User: The target is an HPt domain-containing protein.

Target sequence: MTALTKHVDIAIRGVRDRFLDRLGERCLEIETLMLAVDDRRPEQRLIKEIAMRAHKTAGISPTLGFKDLGEIALRVESRLSDYVSAGDWPACRQMIEELLDQMEAALDQTL

Starting binder: SFRALIAISIKIFRAMKKALERNEDKKIMKILFDKGKKVLNELIYVYEKGLAKNEQEKKIVIRAIELFIPIYKKIYNKYFKNQ

The predicted pose of the binder on its target:
């Protein structure tokens, strides 16, 4: 094993650990935002807050081995960016729940 | 560890949420409710004893407690209040 390969492995583990710590926080934040959304009149500001957290979840997920998580996170970000009216919200909510399932699965994998 | 506590908290919170949505059986709900009680007590213990290592961890614990209390009360009220 070369010194360069060992340095890269250590750096990747550090990025992965920081990603997982932030993932737990983002999951709880998204749950909080979902409770705050009024399903009859979803506030655009709250939807944007969820989309931002999906964006940050998507970033390096595939590189760290969380491809399914990255894929759903990108779909959620895209879907919420295209959000138009309250009629769209049930589909958005279901897709966000799928993201939360994948975040839970990723965190459970580390136990 | 802190990450393990948060991971377990999320797992139990989401299980409780899903169980409520599907009107889960009382016997199964009791098992889950008892697990939720243990998780909530551990989160409160971490907060009260100042075991969070920094401000970010404190915020995470507070948010977890804030999520847990309403769902714990909702399950209690729906399934166990009139025992």
């Amino acid at each position: 094993m070369t010194a360069l390969t060992k340095h890269v492995d250590i750096a990747i583990r550090g990025v992965r650990d920081r990603f997982l710590d932030r993932l737990g926080e983002r999951c709880l934040e998204i749950e909080t935002l979902m409770l705050a959304v009024d399903d009859r009149r979803p506030e655009q500001r709250l939807i944007k807050e969820i989309a931002m957290r999906a964006h940050k979840t998507a970033g390096i997920s595939p590189t760290l081995g969380f491809k399914d998580l990255g894929e759903i996170a990108l779909r959620v970000e895209s879907r919420l960016s295209d959000y138009v009216s309250a009629g769209d919200w049930p589909a958005c909510r279901q897709m966000i729940e799928e993201l939360l399932d994948q975040m839970e699965a990723a965190l459970d994998q580390t136990l | 560890s802190f990450r393990a506590l948060i991971a377990i908290s999320i797992k139990i919170f989401r299980a409780m949420k899903k169980a409520l949505e599907r009107n889960e059986d009382k016997k199964i709900m009791k098992i889950l409710f008892d697990k939720g009680k243990k998780v909530l007590n551990e989160l409160i213990y971490v907060y009260e004893k100042g075991l969070a290592k920094n401000e970010q961890e404190k915020k995470i614990v507070i948010r977890a407690i804030e999520l847990f209390i309403p769902i714990y009360k909702k399950i209690y009220n729906k399934y166990f209040k009139n025992q």

All structures here are computer models, and all binding outcomes are predicted from them rather than measured.

With the starting binder as the template, what does p.Ile10Leu/p.Arg14Lys/p.Arg63Lys do?

Model: It is predicted to diminish binding sharply. In binder helix 1, Arg14 forms salt bridges with target Glu31, Glu97, Asp101 and Glu104, whereas lysine reaches only Asp101 and Glu104. Binder Leu10 also loses target Gly24. New bridges from Lys63, in binder helix 3, to target Glu25 and Glu29 apparently cannot compensate.

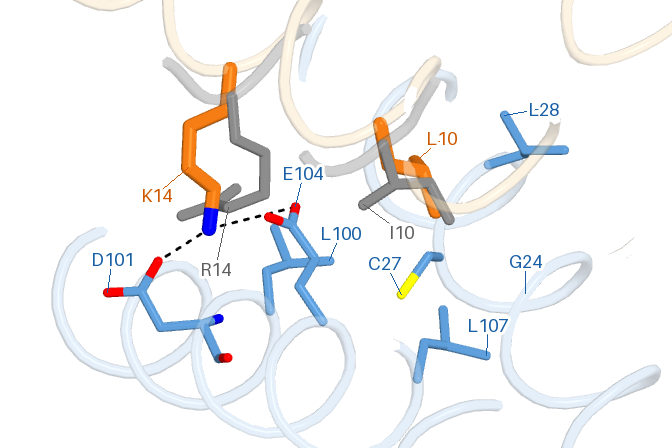
Mutations p.Arg14Lys and p.Ile10Leu, old side chains gray and new ones orange, with target residues including Leu28, Asp101 and Glu104 in blue. Only one of the repeated predictions is pictured each time, with dashes for its possible hydrogen bonds; a bond that most other predictions lack is treated as absent in the text.

User: What about p.Arg3Leu/p.Ile6Leu/p.Ala64Asp?

Model: Predicted binding is greatly diminished. Binder Leu3 still touches target Leu20 but lacks arginine's salt bridges to Asp17 and Asp21. Binder Asp64 puts a charge against the target's nonpolar Leu28, probably a poor match. The binder also shifts, and its Gln56 loses a hydrogen bond to target Glu25.

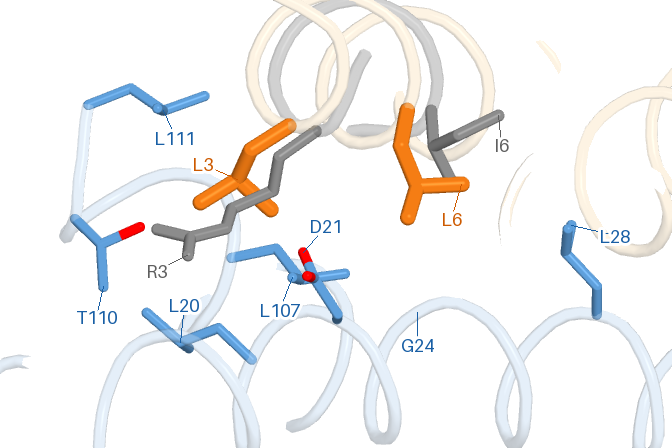
Mutations p.Arg3Leu and p.Ile6Leu with target Leu20, Asp21 and Gly24.

User: And p.Arg14Lys/p.Ile60Leu?

Model: This pair is predicted to diminish binding severely. The binder cannot be placed reliably, so its new contacts are unknown. Lysine may fail to span the acidic cluster around binder Arg14, though reshaping binder Ile60, which rests on target Glu25, could also matter.

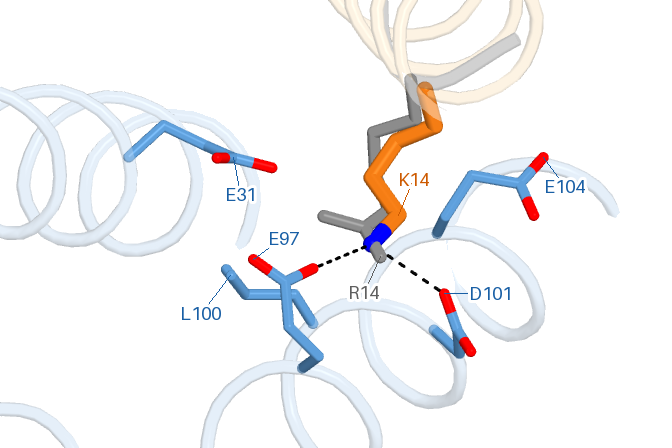
Mutation p.Arg14Lys with target Glu31, Glu97, Asp101 and Glu104.

User: How does p.Arg3Glu/p.Arg14His/p.Lys17Asp fare?

Model: It is expected to diminish binding greatly, and no dependable arrangement emerges. All the replaced residues pair with target acids, binder Lys17 doing so with Glu31 and Glu97. Negative side chains and a mostly neutral histidine would likely remove that attraction and add repulsion.

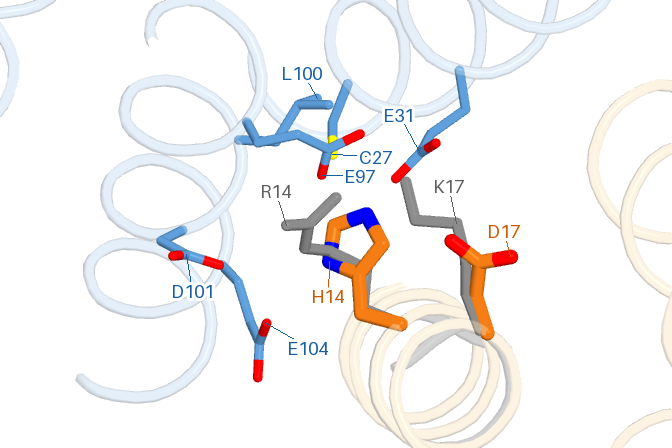
Mutations p.Arg14His and p.Lys17Asp, overlaid on the template's pose, with target Glu31, Glu97 and Asp101.

User: What happens with p.Lys18Glu/p.Leu67Ile?

Model: Modeled binding is strongly diminished, with the binder's position uncertain. In the template, Lys18 pairs with target Asp101, and Leu67 lies against target Leu28 and Glu31. Either the charge reversal or the altered branching could be responsible.

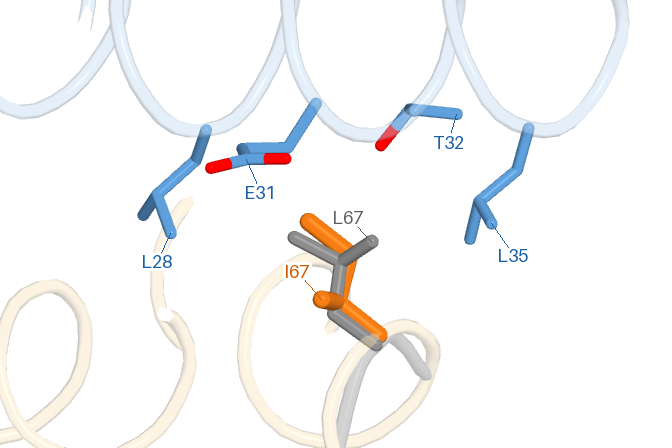
Mutation p.Leu67Ile, superimposed on the template's pose, with target Leu28, Glu31, Thr32 and Leu35.

User: What does p.Ala7Ile/p.Phe13Tyr/p.Lys59Tyr do?

Model: It is predicted to boost binding, and becomes the template. Binder Ile7 meets target Leu107 and Leu111 as alanine does, but offers more nonpolar surface. Binder Tyr13 keeps the contact with target Glu31. In binder helix 3, where Lys59 has no lasting partner, Tyr59 lies against target Glu25 and Glu29 and hydrogen bonds to the latter. Fuller packing and the new bond are plausible causes, but no mutation can be credited separately.

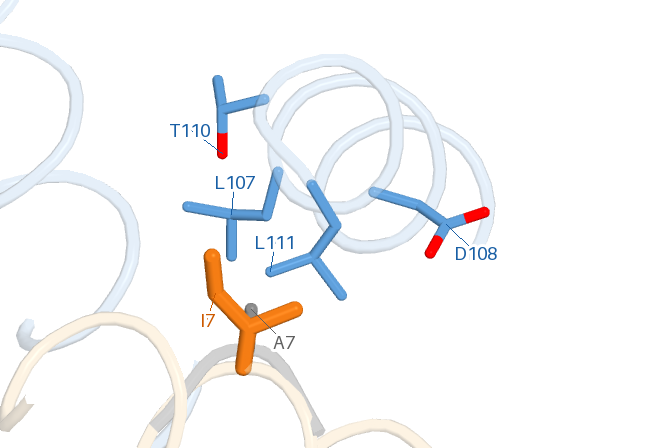
Mutation p.Ala7Ile with target Leu107, Asp108, Thr110 and Leu111.

User: How about p.Arg14Lys/p.Lys18Arg?

Model: The swap is predicted to diminish binding sharply. Binder Arg18 preserves the salt bridge to target Asp101, but binder Lys14 bridges only to Asp101, giving up those to Glu31, Glu97 and Glu104. Net charge is unchanged, which suggests that this site needs arginine's broad guanidinium group, able to engage several acids at once.

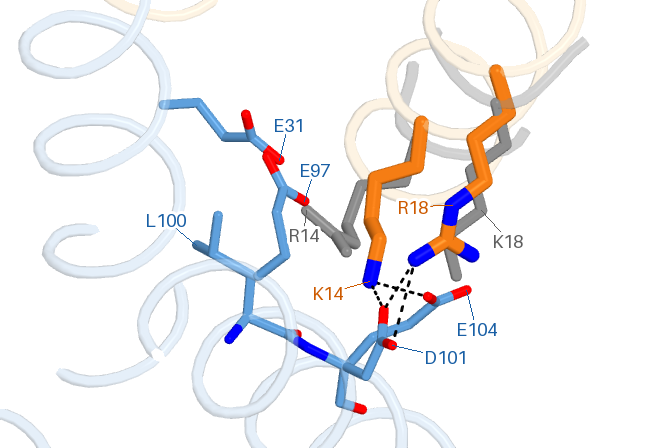
Mutations p.Arg14Lys and p.Lys18Arg with target Glu31, Glu97, Asp101 and Glu104.

User: And p.Ile7Val/p.Ile10Leu/p.Tyr59Asn?

Model: The prediction is diminished binding. Binder Val7 still reaches target Leu107 and Leu111, but binder Leu10 loses target Gly24 and Glu104, keeping Cys27 and Leu28. The binder's short Asn59 retains none of tyrosine's contacts. Both helices seem to fit less closely.

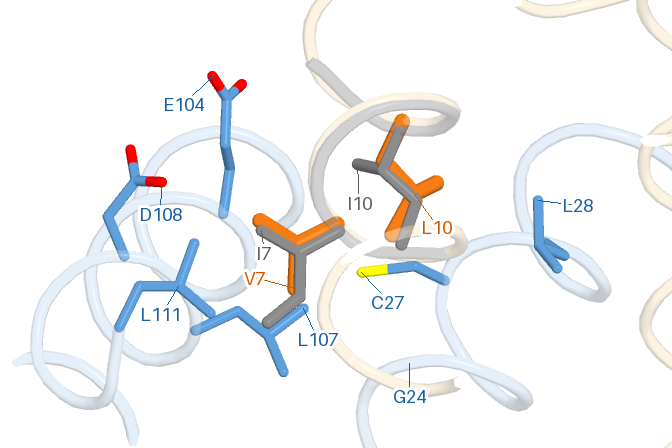
Mutations p.Ile10Leu and p.Ile7Val with target Gly24, Cys27, Leu28, Leu107 and Leu111.

User: What comes of p.Arg14Leu/p.Ala64Ile/p.Leu67Gly?

Model: Binding is predicted to diminish greatly, and the modeled complex is unreliable. Leucine cannot make the salt bridges of binder Arg14. On binder helix 3, Ile64 may crowd target Leu28, while Gly67 removes a side chain that covers target Leu28, Glu31, Thr32 and Leu35.

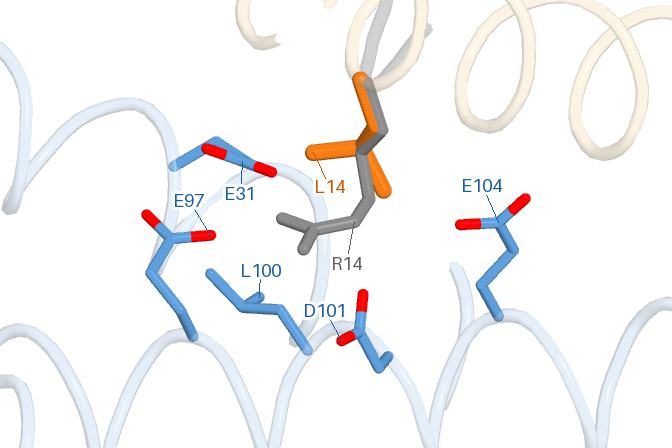
Mutation p.Arg14Leu, placed on the template's pose, with target Glu31, Glu97, Leu100 and Glu104.

User: What about p.Tyr13Phe/p.Arg14Glu?

Model: This variant is predicted to diminish binding heavily, with no clear docking position. Binder Phe13 merely restores the starting residue, so suspicion falls on Glu14, which would point a negative charge into the target's acidic cluster.

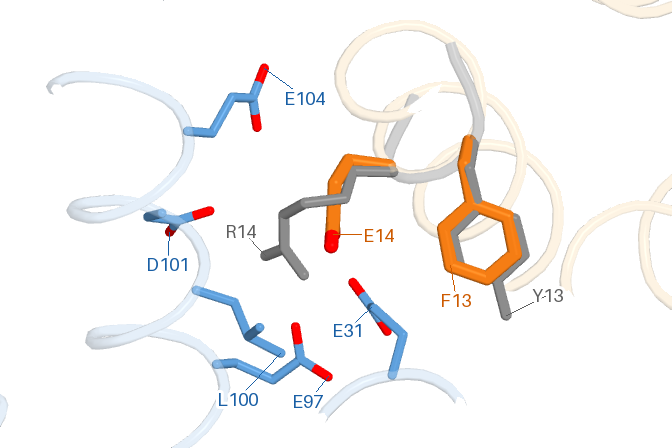
Mutations p.Arg14Glu and p.Tyr13Phe, overlaid on the template's pose, with target Glu31, Glu97 and Asp101.

User: How does p.Arg14Asn/p.Tyr59Lys compare with the template?

Model: Computed binding is much diminished, and the new contacts cannot be trusted. Asparagine is neutral and probably too short to stand in for binder Arg14. Returning binder position 59 to lysine also removes the ring that lies on target Glu25 and Glu29.

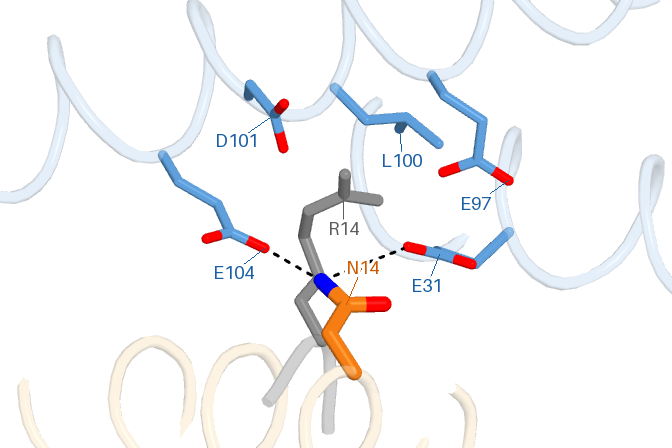
Mutation p.Arg14Asn with target Glu31, Glu97, Asp101 and Glu104.

User: And p.Arg3Glu/p.Ile6Pro/p.Ile7Leu?

Model: Together they are predicted to diminish binding steeply. Binder Leu7 keeps target Leu107 and Leu111, but binder Glu3 loses arginine's hold on target Asp17, Leu20 and Asp21, perhaps through repulsion. Binder Ile6 only grazes the target, so any harm from proline more likely comes from distorting helix 1.

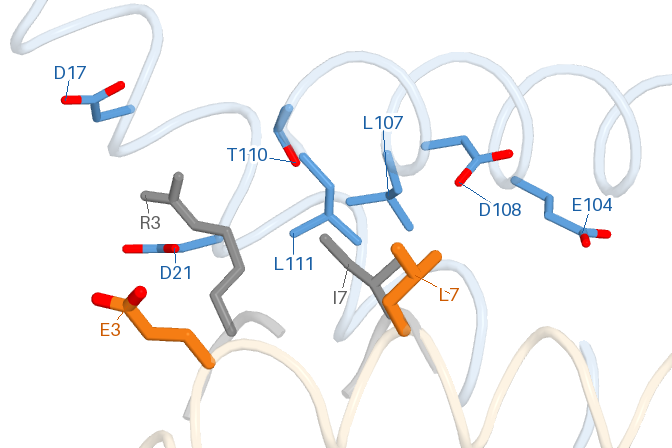
Mutations p.Ile7Leu and p.Arg3Glu with target Asp17, Asp21, Leu107 and Leu111.

User: What does p.Ile7Ala/p.Ile10Val/p.Lys11Pro do?

Model: It greatly diminishes predicted binding and leaves the binder's placement unresolved. Smaller side chains at binder positions 7 and 10 offer less packing surface. Proline cannot form the salt bridge from binder Lys11 to target Asp108, and may kink the helix.

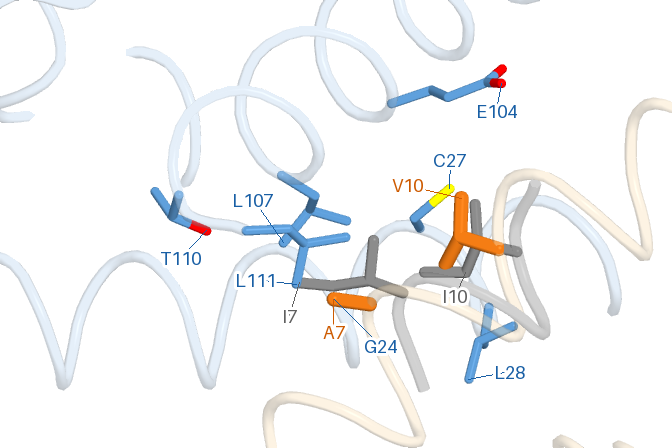
Mutations p.Ile10Val and p.Ile7Ala with target Cys27, Leu28, Leu107 and Leu111.

User: What is the outcome for p.Arg3Glu/p.Ile10Phe?

Model: Severely diminished binding is predicted, without a trustworthy structure to explain it. Phenylalanine may be too bulky for the space binder Ile10 fills among target Gly24, Cys27, Leu28 and Glu104. Binder Glu3 would also face like charges at target Asp17 and Asp21.

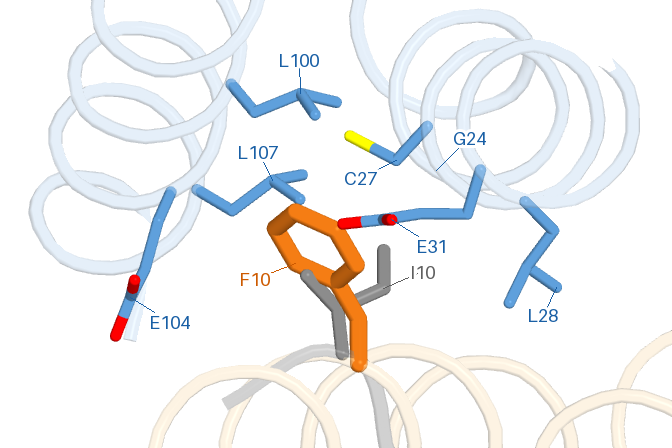
Mutation p.Ile10Phe with target Gly24, Cys27, Leu28 and Glu104.

User: How about p.Ile6Leu/p.Gln56Asn/p.Arg63Lys?

Model: These are predicted to diminish binding. Binder Leu6 gains contact with target Gly24 and Leu28, and binder Asn56 keeps the hydrogen bond to target Glu25. However, binder Lys63 only brushes target Thr32, whereas arginine rests on it and Leu28. Binder Tyr59 and Ala64 also lose target Glu25 and Leu28, respectively, so a looser helix 3 may outweigh the gain.

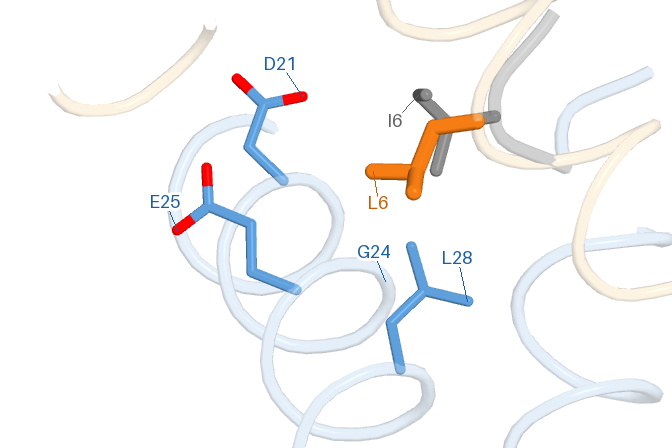
Mutation p.Ile6Leu with target Asp21, Gly24, Glu25 and Leu28.

User: And p.Arg3Gln/p.Arg63Leu?

Model: This pair is predicted to boost binding, and is carried forward as the template. Binder Gln3 trades arginine's salt bridges for a hydrogen bond to target Asp21. Binder Leu63 keeps target Leu28 and lets go of Thr32. Leucine against leucine is a good nonpolar match, but the contacts alone do not explain the improvement.

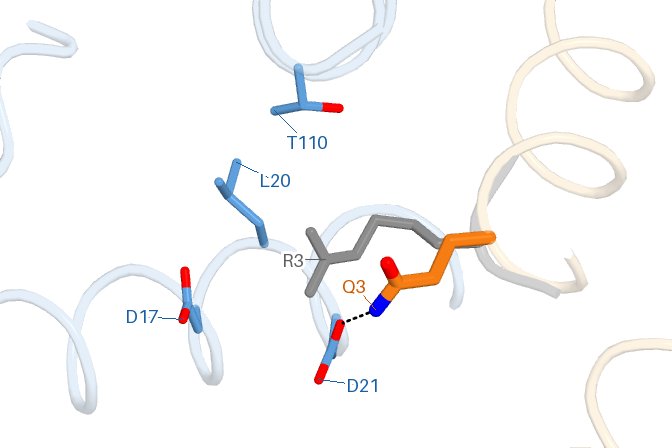
Mutation p.Arg3Gln with target Asp17, Leu20 and Asp21.

User: What happens with p.Asp25Pro/p.Lys35Gln/p.Tyr59Arg?

Model: Binding is expected to diminish. Binder Arg59 forms a salt bridge with target Glu25, but loses tyrosine's packing and hydrogen bond and sits near the target's positive Arg22, possibly a poor trade. Binder positions 25, in a loop, and 35, in helix 2, make no lasting target contact before or after, though they could affect the fold.

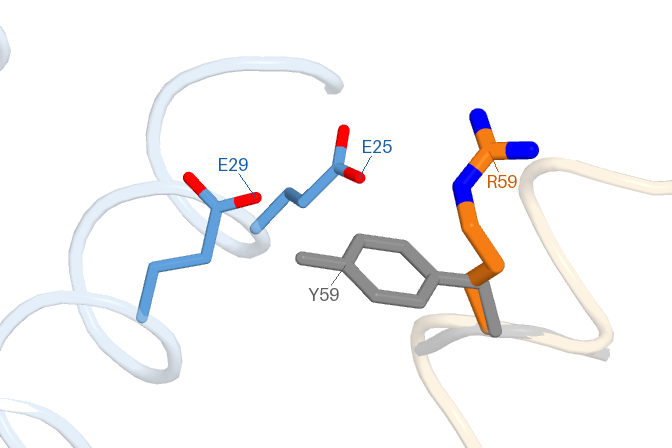
Mutation p.Tyr59Arg with target Glu25 and Glu29.

User: What about p.Ile6Pro/p.Tyr59Ile/p.Leu63Tyr?

Model: It is predicted to diminish binding sharply. Binder Ile59 loses tyrosine's contacts, and binder Tyr63 lies on target Glu29 and Thr32 instead of Leu28. Despite some new contacts elsewhere, binder Ile7 loses target Leu111 and binder Ile10 loses target Gly24 and Glu104, perhaps because proline disturbs helix 1.

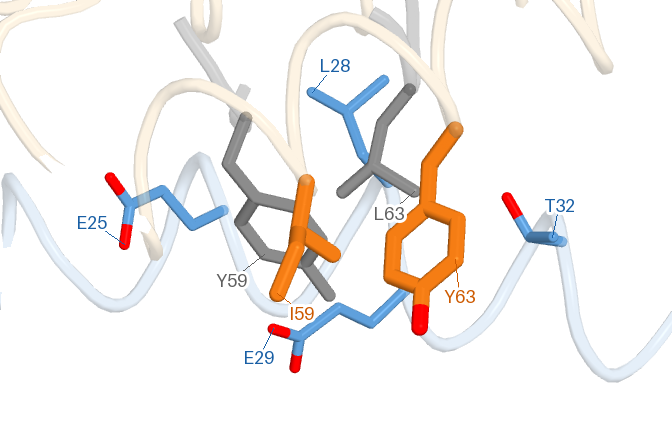
Mutations p.Leu63Tyr and p.Tyr59Ile with target Glu25, Leu28, Glu29 and Thr32.

User: Which design is best overall?

Model: The template carrying p.Arg3Gln/p.Ala7Ile/p.Phe13Tyr/p.Lys59Tyr/p.Arg63Leu. These mutations are predicted to boost binding greatly over the start, and the interface is modeled with confidence.

Final binder: SFQALIIISIKIYRAMKKALERNEDKKIMKILFDKGKKVLNELIYVYEKGLAKNEQEKYIVILAIELFIPIYKKIYNKYFKNQ

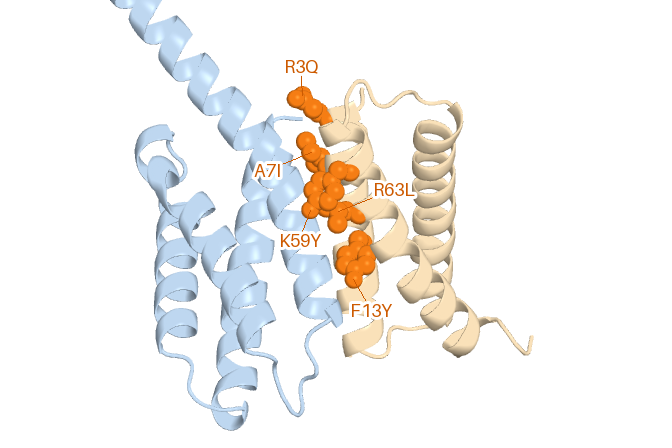
The whole final complex, with the target pale blue, the binder pale orange and side chains that differ from the start as orange spheres.

User: What does this target want from a binder?

Model: The predictions favor positive charges aimed at its acidic cluster, beside closely fitted nonpolar side chains. On binder helix 1, Arg14 appears central, reaching target Glu31, Glu97, Asp101 and Glu104, with binder Lys11, Lys17 and Lys18 adding salt bridges. Every variant replacing Arg14 fares far worse, even with lysine, although each carries other mutations too.

Favored packing comes from binder Ile7 on target Leu107 and Leu111, binder Ile10 by target Gly24, Cys27 and Leu28, and an aromatic ring at binder position 13 on target Glu31. Binder position 3 can be neutral and polar. On binder helix 3, the predictions favor Leu63, a small Ala64 and Leu67 around target Leu28, with binder Gln56 and Tyr59 hydrogen bonding to target Glu25 and Glu29, respectively.

With the caution that all mutations come in combinations, the predictions disfavor acids at binder positions 3, 14, 17, 18 and 64, proline within helix 1, and replacing Ile10 or Tyr59.